Changing a nanobody against uroporphyrin-III C-methyltransferase

Target, uroporphyrin-III C-methyltransferase from Alphaproteobacteria (possibly a single domain): MPPARPPIPDTPGERIRVKRIYRAARVSDGKRILVDRLWPRGVAKDRARLFDWCKDIAPSDTLRHWFHANPDQWQDFSTRYRAELATREDLVCELAGYAQGDVVTLLYASKDEEHNNAVVLRDCLRRWLEREGKNDRPT

Starting nanobody, numbered sequentially along the chain: DVQLVESGGGVVQPGGSLRLSCVASGYSISDMQLGWYRQAPGKEREKVAHITILGNTLYADSAKGRFTISRDESKNTVYLQMNSLRPEDTAAYYCRAELYRNGADYWGQGTLVTVSS

This is the structural model for those sequences.
């Protein structure tokens, strides 16, 4: 029998997590979604235990290449990636929707666990969920 | 290289049904993430449905309950069954395959679906 899944946080925003894909998959990860544009080296699809690979929500190739050349410019990367995400509200809405009933773990390959695309995306999804809570009220 | 050929589009009345087919060649669909997208005139291309790497089927809100994506690995084919069609479903429909190992994207040429009242 698989182990019981731990309780899901009550606040939808607290259900959005980030995790490096090379760390062991756990049942507590819930819906595991890869948010990099490129498939990570050395990861077999059946061992990744992905719910989905949403490569279209990843930073554009232009932004990814720019940040690779300018890794010390985290604030500029964050600003530019948030601007890209603003043009893809369809994908943001889709991913945030999974957090209504489950943990969502955004997976990434970068060695930098603090400054990567998944961290920016998590914050964007959390803000989306906060805004949707306000927008669901009767007007 | 992967080639994708869509078929099954056409003209249908509201409430009708169509089944789109996308035949892949050059690579097995069992190793792909597969999807259907559409683009109406003057609008951006949008995802309609896809089959994840683990075989889960996922749908846009506009398609839920009406459309079904499926695949047949023996024919290397992905399908979109579209029921209860509406005029707003009128679009060119495209098949997409994403190879997980190298990240390559492949798109079909599209098949036109027209729902006229």
């Amino acid at each position: 029998m698989p182990p019981a899944r731990p309780p899901i946080p009550d606040t939808p925003g607290e259900r959005i997590r980030v995790k490096r894909i090379y760390r062991a998959a756990r049942v507590s990860d819930g819906k595991r979604i890869l948010v990099d544009r490129l498939w990570p080296r050395g990861v077999a699809k059946d061992r990744a235990r992905l719910f989905d690979w949403c490569k279209d929500i990843a930073p554009s190739d232009t932004l990814r290449h720019w940040f690779h050349a300018n890794p010390d410019q985290w604030q500029d990367f964050s600003t530019r990636y948030r601007a890209e995400l603003a043009t893809r509200e369809d994908l943001v809405c889709e991913l945030a929707g999974y957090a209504q009933g489950d943990v969502v773990t955004l997976l990434y390959a970068s060695k930098d666990e603090e400054h990567n695309n998944a961290v920016v995306l998590r914050d964007c999804l959390r803000r989306w969920l906060e805004r949707e809570g306000k927008n669901d009220r009767p007007t | 290289d992967v080639q994708l050929v869509e078929s099954g589009g056409g003209v249908v009345q509201p409430g009708g049904s169509l089944r789109l087919s996308c035949v892949a060649s050059g690579y097995s669909i069992s190793d792909m993430q597969l999807g259907w997208y559409r683009q109406a005139p003057g609008k951006e291309r949008e995802k309609v449905a896809h089959i994840t790497i683990l075989g889960n089927t996922l749908y846009a809100d506009s398609a839920k309950g009406r459309f079904t994506i499926s695949r047949d690995e023996s024919k290397n084919t992905v399908y979109l069954q579209m029921n209860s069609l509406r005029p707003e479903d009128t679009a060119a429909y495209y098949c997409r395959a994403e190879l997980y190992r190298n990240g390559a994207d492949y798109w079909g040429q599209g098949t036109l679906v027209t729902v006229s009242s």

All structures and outcomes here are computed predictions, and none has been tested experimentally.

Variant 1. Following Q33Y in CDR1, how does the binder compare with the running best, here the starting design? Prediction: It binds far worse. Q33 hydrogen-bonds to the backbone of target W53, whereas the tyrosine variant has no reliable pose. The ring may be too bulky to take the amide's place.

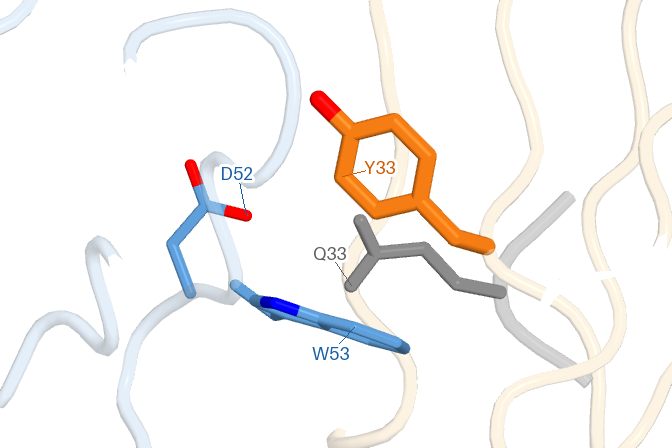
Q33Y beside target D52 and W53, with the old side chain in gray, the new one in orange and target residues in blue. Dashes in these pictures mark polar contacts in a single prediction; a bond that most other predictions lack is treated as absent in the text.

Variant 2. Does N56Q in CDR2 reduce binding? Prediction: No, binding holds about level. N56 grazes target F51, and the longer glutamine only brushes target L50 and F51, despite small contact shifts elsewhere. The running best stays.

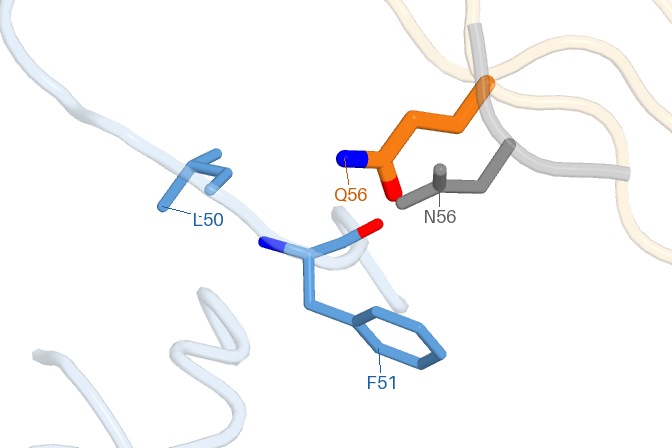
N56Q with target L50 and F51.

Variant 3. Does N56R in CDR2 favour or disfavour binding? Prediction: It favours binding. Where asparagine hardly reaches target F51, arginine packs against it and hydrogen-bonds to its backbone. A long side chain ending in hydrogen-bond donors seems to supply what the shorter amides cannot. N56R is carried forward.

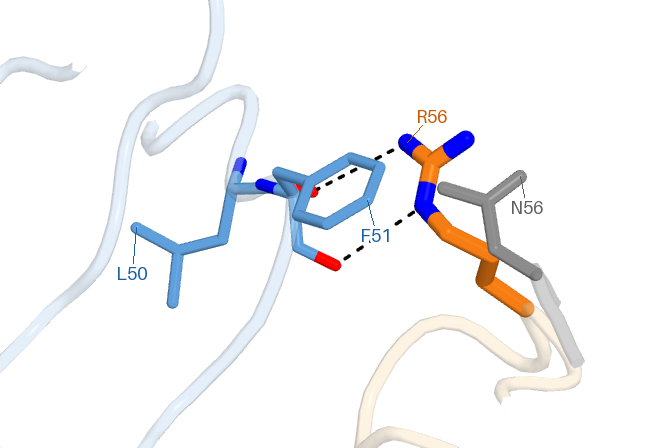
N56R with target L50 and F51.

Variant 4. How do Q33S in CDR1 and R101G in CDR3 affect the favourability of binding? Prediction: It drops sharply. No dependable pose emerges. Serine may be too short for Q33's bond to the target W53 backbone. R101 only skims target W39, but glycine could loosen the loop, so neither change can be singled out.

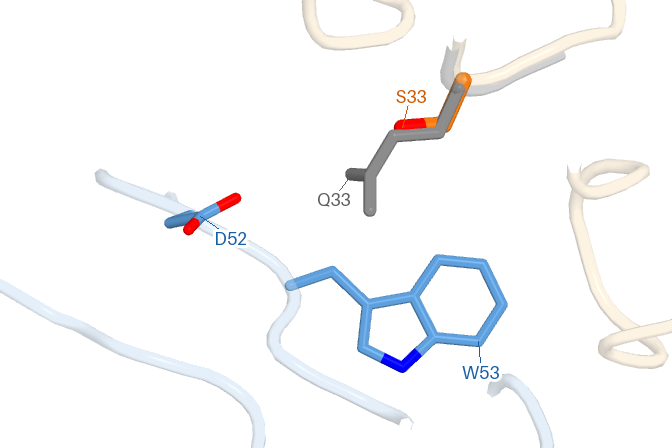
Q33S laid onto the earlier design's pose, with target D52 and W53.

Variant 5. What would you expect from L54Y and L58V, both in CDR2? Prediction: Expect much weaker binding. Y54 keeps leucine's packing on target K45 and L50 and adds a hydrogen bond to the K45 backbone. L58 rests against target F51 and D52, whereas the shorter valine merely grazes target D52, E94 and Y98. That lost packing is a plausible cause, though the changes are not separated.

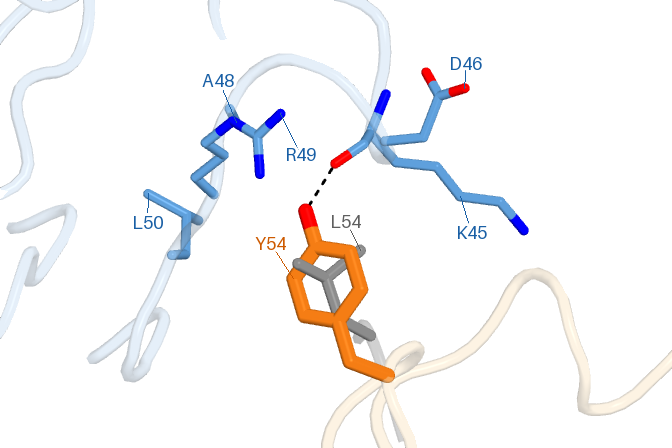
L54Y with target K45, D46, A48, R49 and L50.

Variant 6. Is L58F in CDR2 favourable or unfavourable for binding? Prediction: Strongly unfavourable. Leucine fits against target F51 and D52, but with phenylalanine the complex cannot be placed reliably. Both are hydrophobic, so size and shape probably matter here.

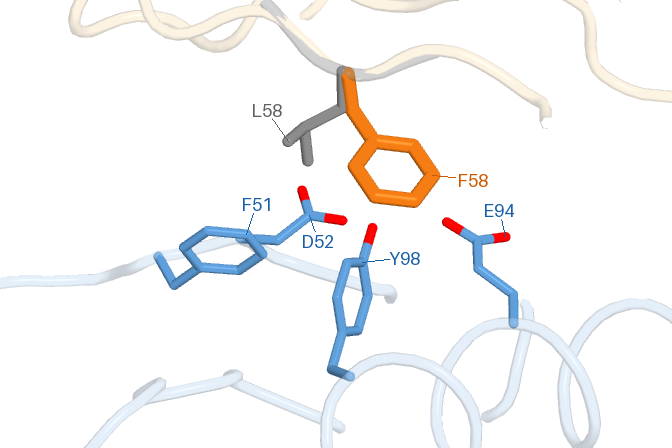
L58F laid onto the earlier design's pose, with target F51, D52, E94 and Y98.

Variant 7. Following Y100F in CDR3, how does the binder compare with the running best? Prediction: It binds far worse. Y100 lies against target W39 and K45, and removing just its hydroxyl leaves the pose uncertain. No hydrogen bond is seen for that group, so the contacts do not explain the loss.

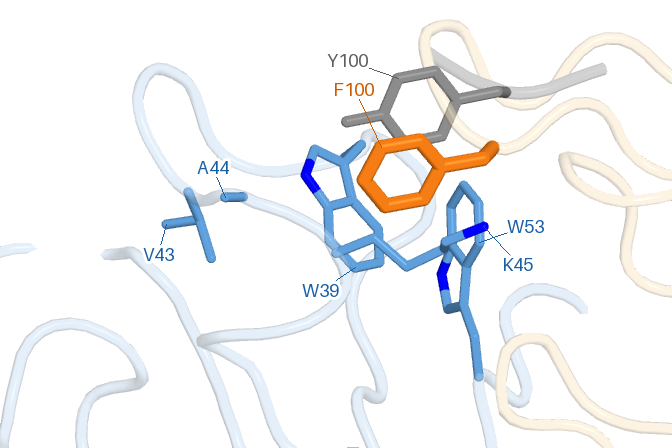
Y100F with target W39, V43, A44, K45 and W53.

Variant 8. Do Q33V in CDR1 and H50K in CDR2 reduce binding? Prediction: Yes, greatly. Q33 hydrogen-bonds to the target W53 backbone and H50 to target D52, while the variant has no trustworthy pose. Valine's side chain cannot hydrogen-bond, and lysine, though opposite in charge to D52, may lack histidine's fit. Either could be responsible.

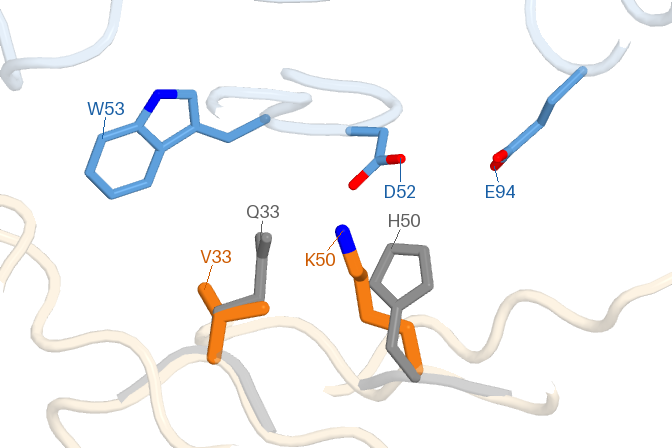
H50K and Q33V laid onto the earlier design's pose, with target D52, W53 and E94.

Variant 9. Does D105E in CDR3 favour or disfavour binding? Prediction: It strongly disfavours binding. In the running best, D105 makes only glancing contact with target K55. Glutamate keeps the charge and adds length, yet no convincing pose results. So faint a contact does little to explain this.

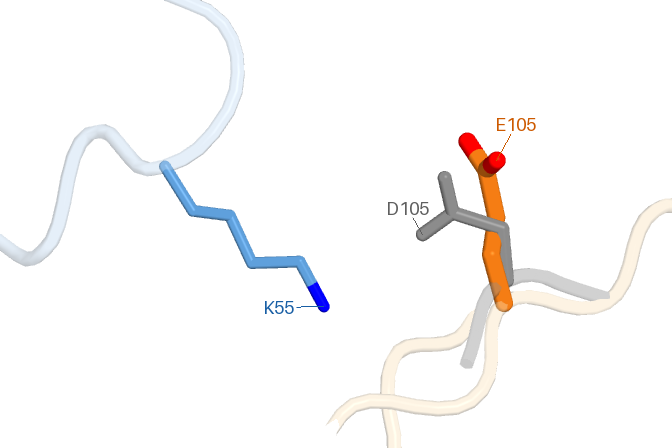
D105E with target K55.

Variant 10. How does G103N in CDR3 affect the favourability of binding? Prediction: It goes up. Glycine's backbone hydrogen bond to target K55 is lost, but asparagine packs against target L38 and hydrogen-bonds to the target W39 backbone. A small polar side chain appears to reach surface that glycine leaves unused. G103N joins the running best.

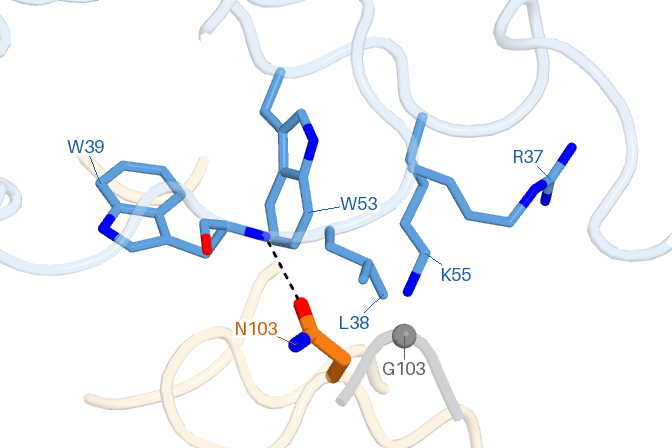
G103N with target R37, L38, W39, W53 and K55.

Variant 11. What would you expect from E98D and D105T, both in CDR3? Prediction: Expect stronger binding. D98 keeps glutamate's packing and salt bridge with target K55 while no longer sitting close to the like-charged target D56. T105 turns a faint contact with K55 into a hydrogen bond. Elsewhere, binder N103 gains a backbone hydrogen bond to K55, and binder R56 loses its bond to the target F51 backbone. Less repulsion and a better hold on K55 may both contribute, and the changes go forward together.

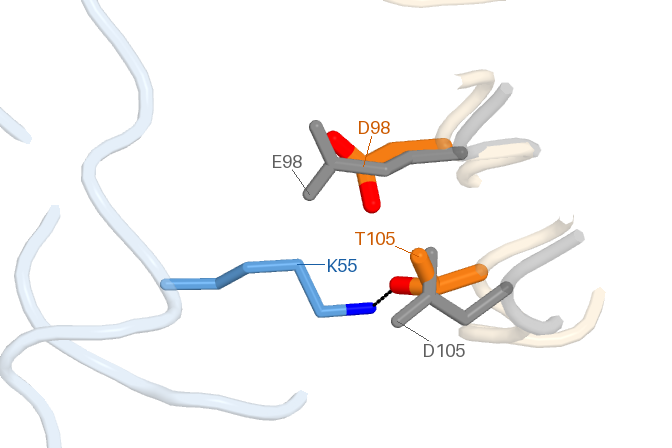
E98D and D105T with target K55.

Variant 12. Is N103W in CDR3 favourable or unfavourable for binding? Prediction: Very unfavourable. N103 packs on target L38 and hydrogen-bonds with target W39 and K55, but tryptophan yields no settled pose. Its large ring probably crowds a site that accommodates glycine and asparagine.

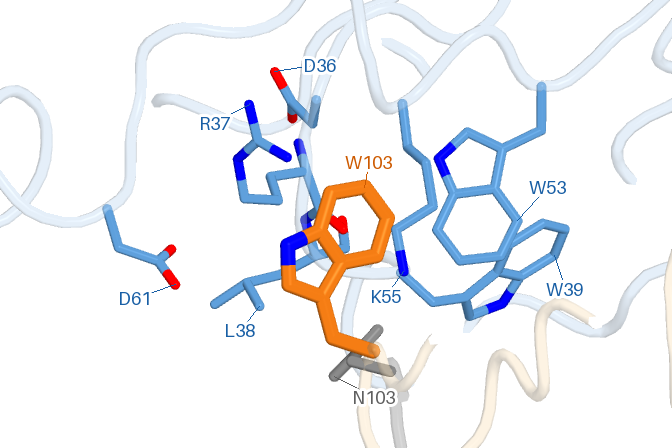
N103W laid onto the earlier design's pose, with target D36, R37, L38, W39, W53, K55 and D61.

Variant 13. Following T52Y in CDR2 and A104S in CDR3, how does the binder compare with the running best? Prediction: It binds far worse. T52 sits against target D52 and A104 just brushes target K55; the variant's placement is unreliable. Crowding by tyrosine is plausible, but serine may share the blame.

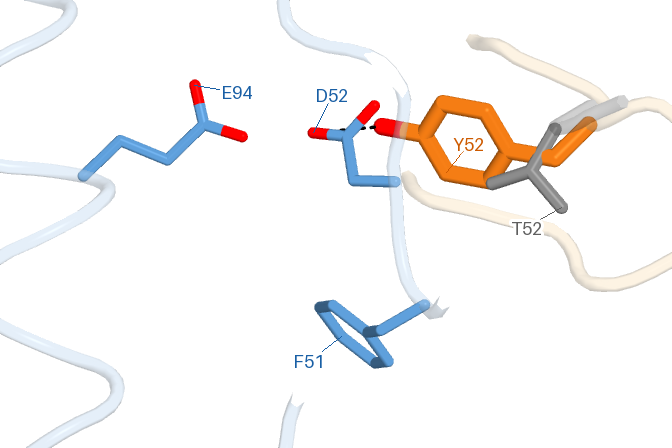
T52Y with target F51, D52 and E94.

Variant 14. Do T52V in CDR2 and Y100W in CDR3 reduce binding? Prediction: Yes, by a wide margin. Valine retains threonine's packing on target D52. Tryptophan still meets target W39 and K45 but loses tyrosine's contact with target W53. Binder L54 shifts from target R49 and L50 toward D46, while binder R56 regains its bond to the target F51 backbone. The larger ring may unseat the loops, although losing threonine's hydroxyl could also matter.

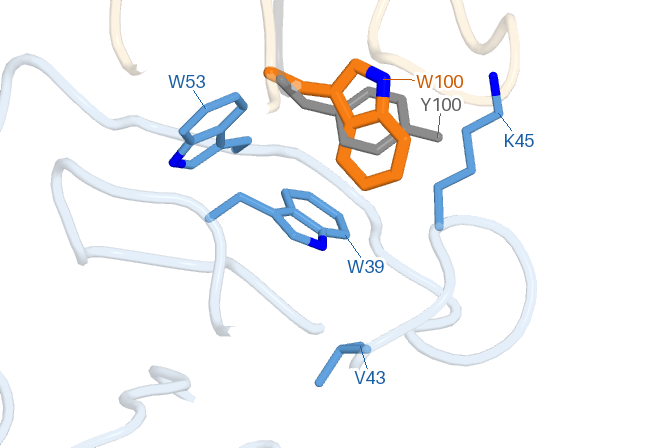
Y100W with target W39, V43, K45 and W53.

Variant 15. Do R56W in CDR2 and Y100R in CDR3 favour or disfavour binding? Prediction: They heavily disfavour binding. R56 packs on target F51, and Y100 on target W39, K45 and W53; once both are replaced, no credible pose remains. Arginine might be repelled by K45, or tryptophan might fit poorly beside F51.

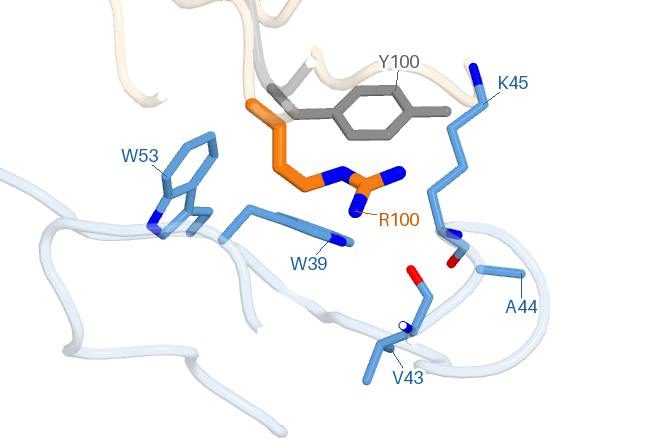
Y100R laid onto the earlier design's pose, with target W39, V43, A44, K45 and W53.

The overall best is variant 11, carrying N56R, E98D, G103N and D105T. It has a confidently modelled interface and is predicted to bind far better than the starting design.

Final nanobody: DVQLVESGGGVVQPGGSLRLSCVASGYSISDMQLGWYRQAPGKEREKVAHITILGRTLYADSAKGRFTISRDESKNTVYLQMNSLRPEDTAAYYCRADLYRNNATYWGQGTLVTVSS

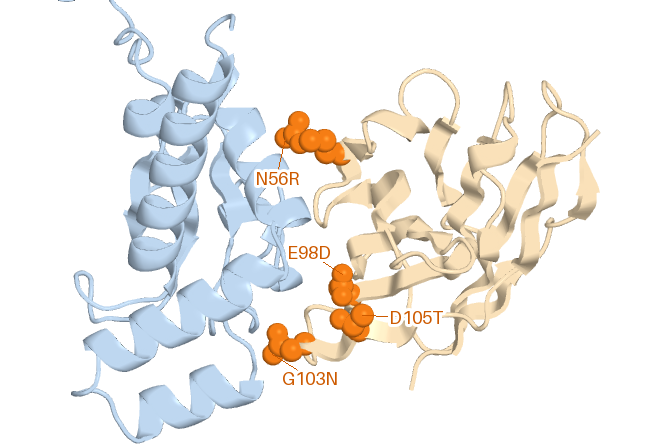
The whole final complex, with the target in pale blue, the binder in pale orange and side chains that differ from the start as orange spheres.

What does this target want from a binder? Along target R49 to W53, the predictions favour glutamine at binder position 33 for a bond to the target backbone, a long arginine at 56 against target F51, and leucine at 58. Binder H50, T52 and L54 also line this stretch, though they are changed only in pairs with other positions. Against target W39, K45 and W53, the predictions favour tyrosine at 100.

Around target K55, they favour compact polar residues: asparagine at 103, which also reaches target L38 and W39, and aspartate at 98 together with threonine at 105. Salt bridges from binder D31, K47 and R96 to target K45, E94 and D56, respectively, persist but are never probed.

The predictions argue against large aromatic rings at binder positions 33, 58 and 103. Even the conservative Y100F and D105E are predicted to be costly, so chemical similarity alone is a poor guide on this surface.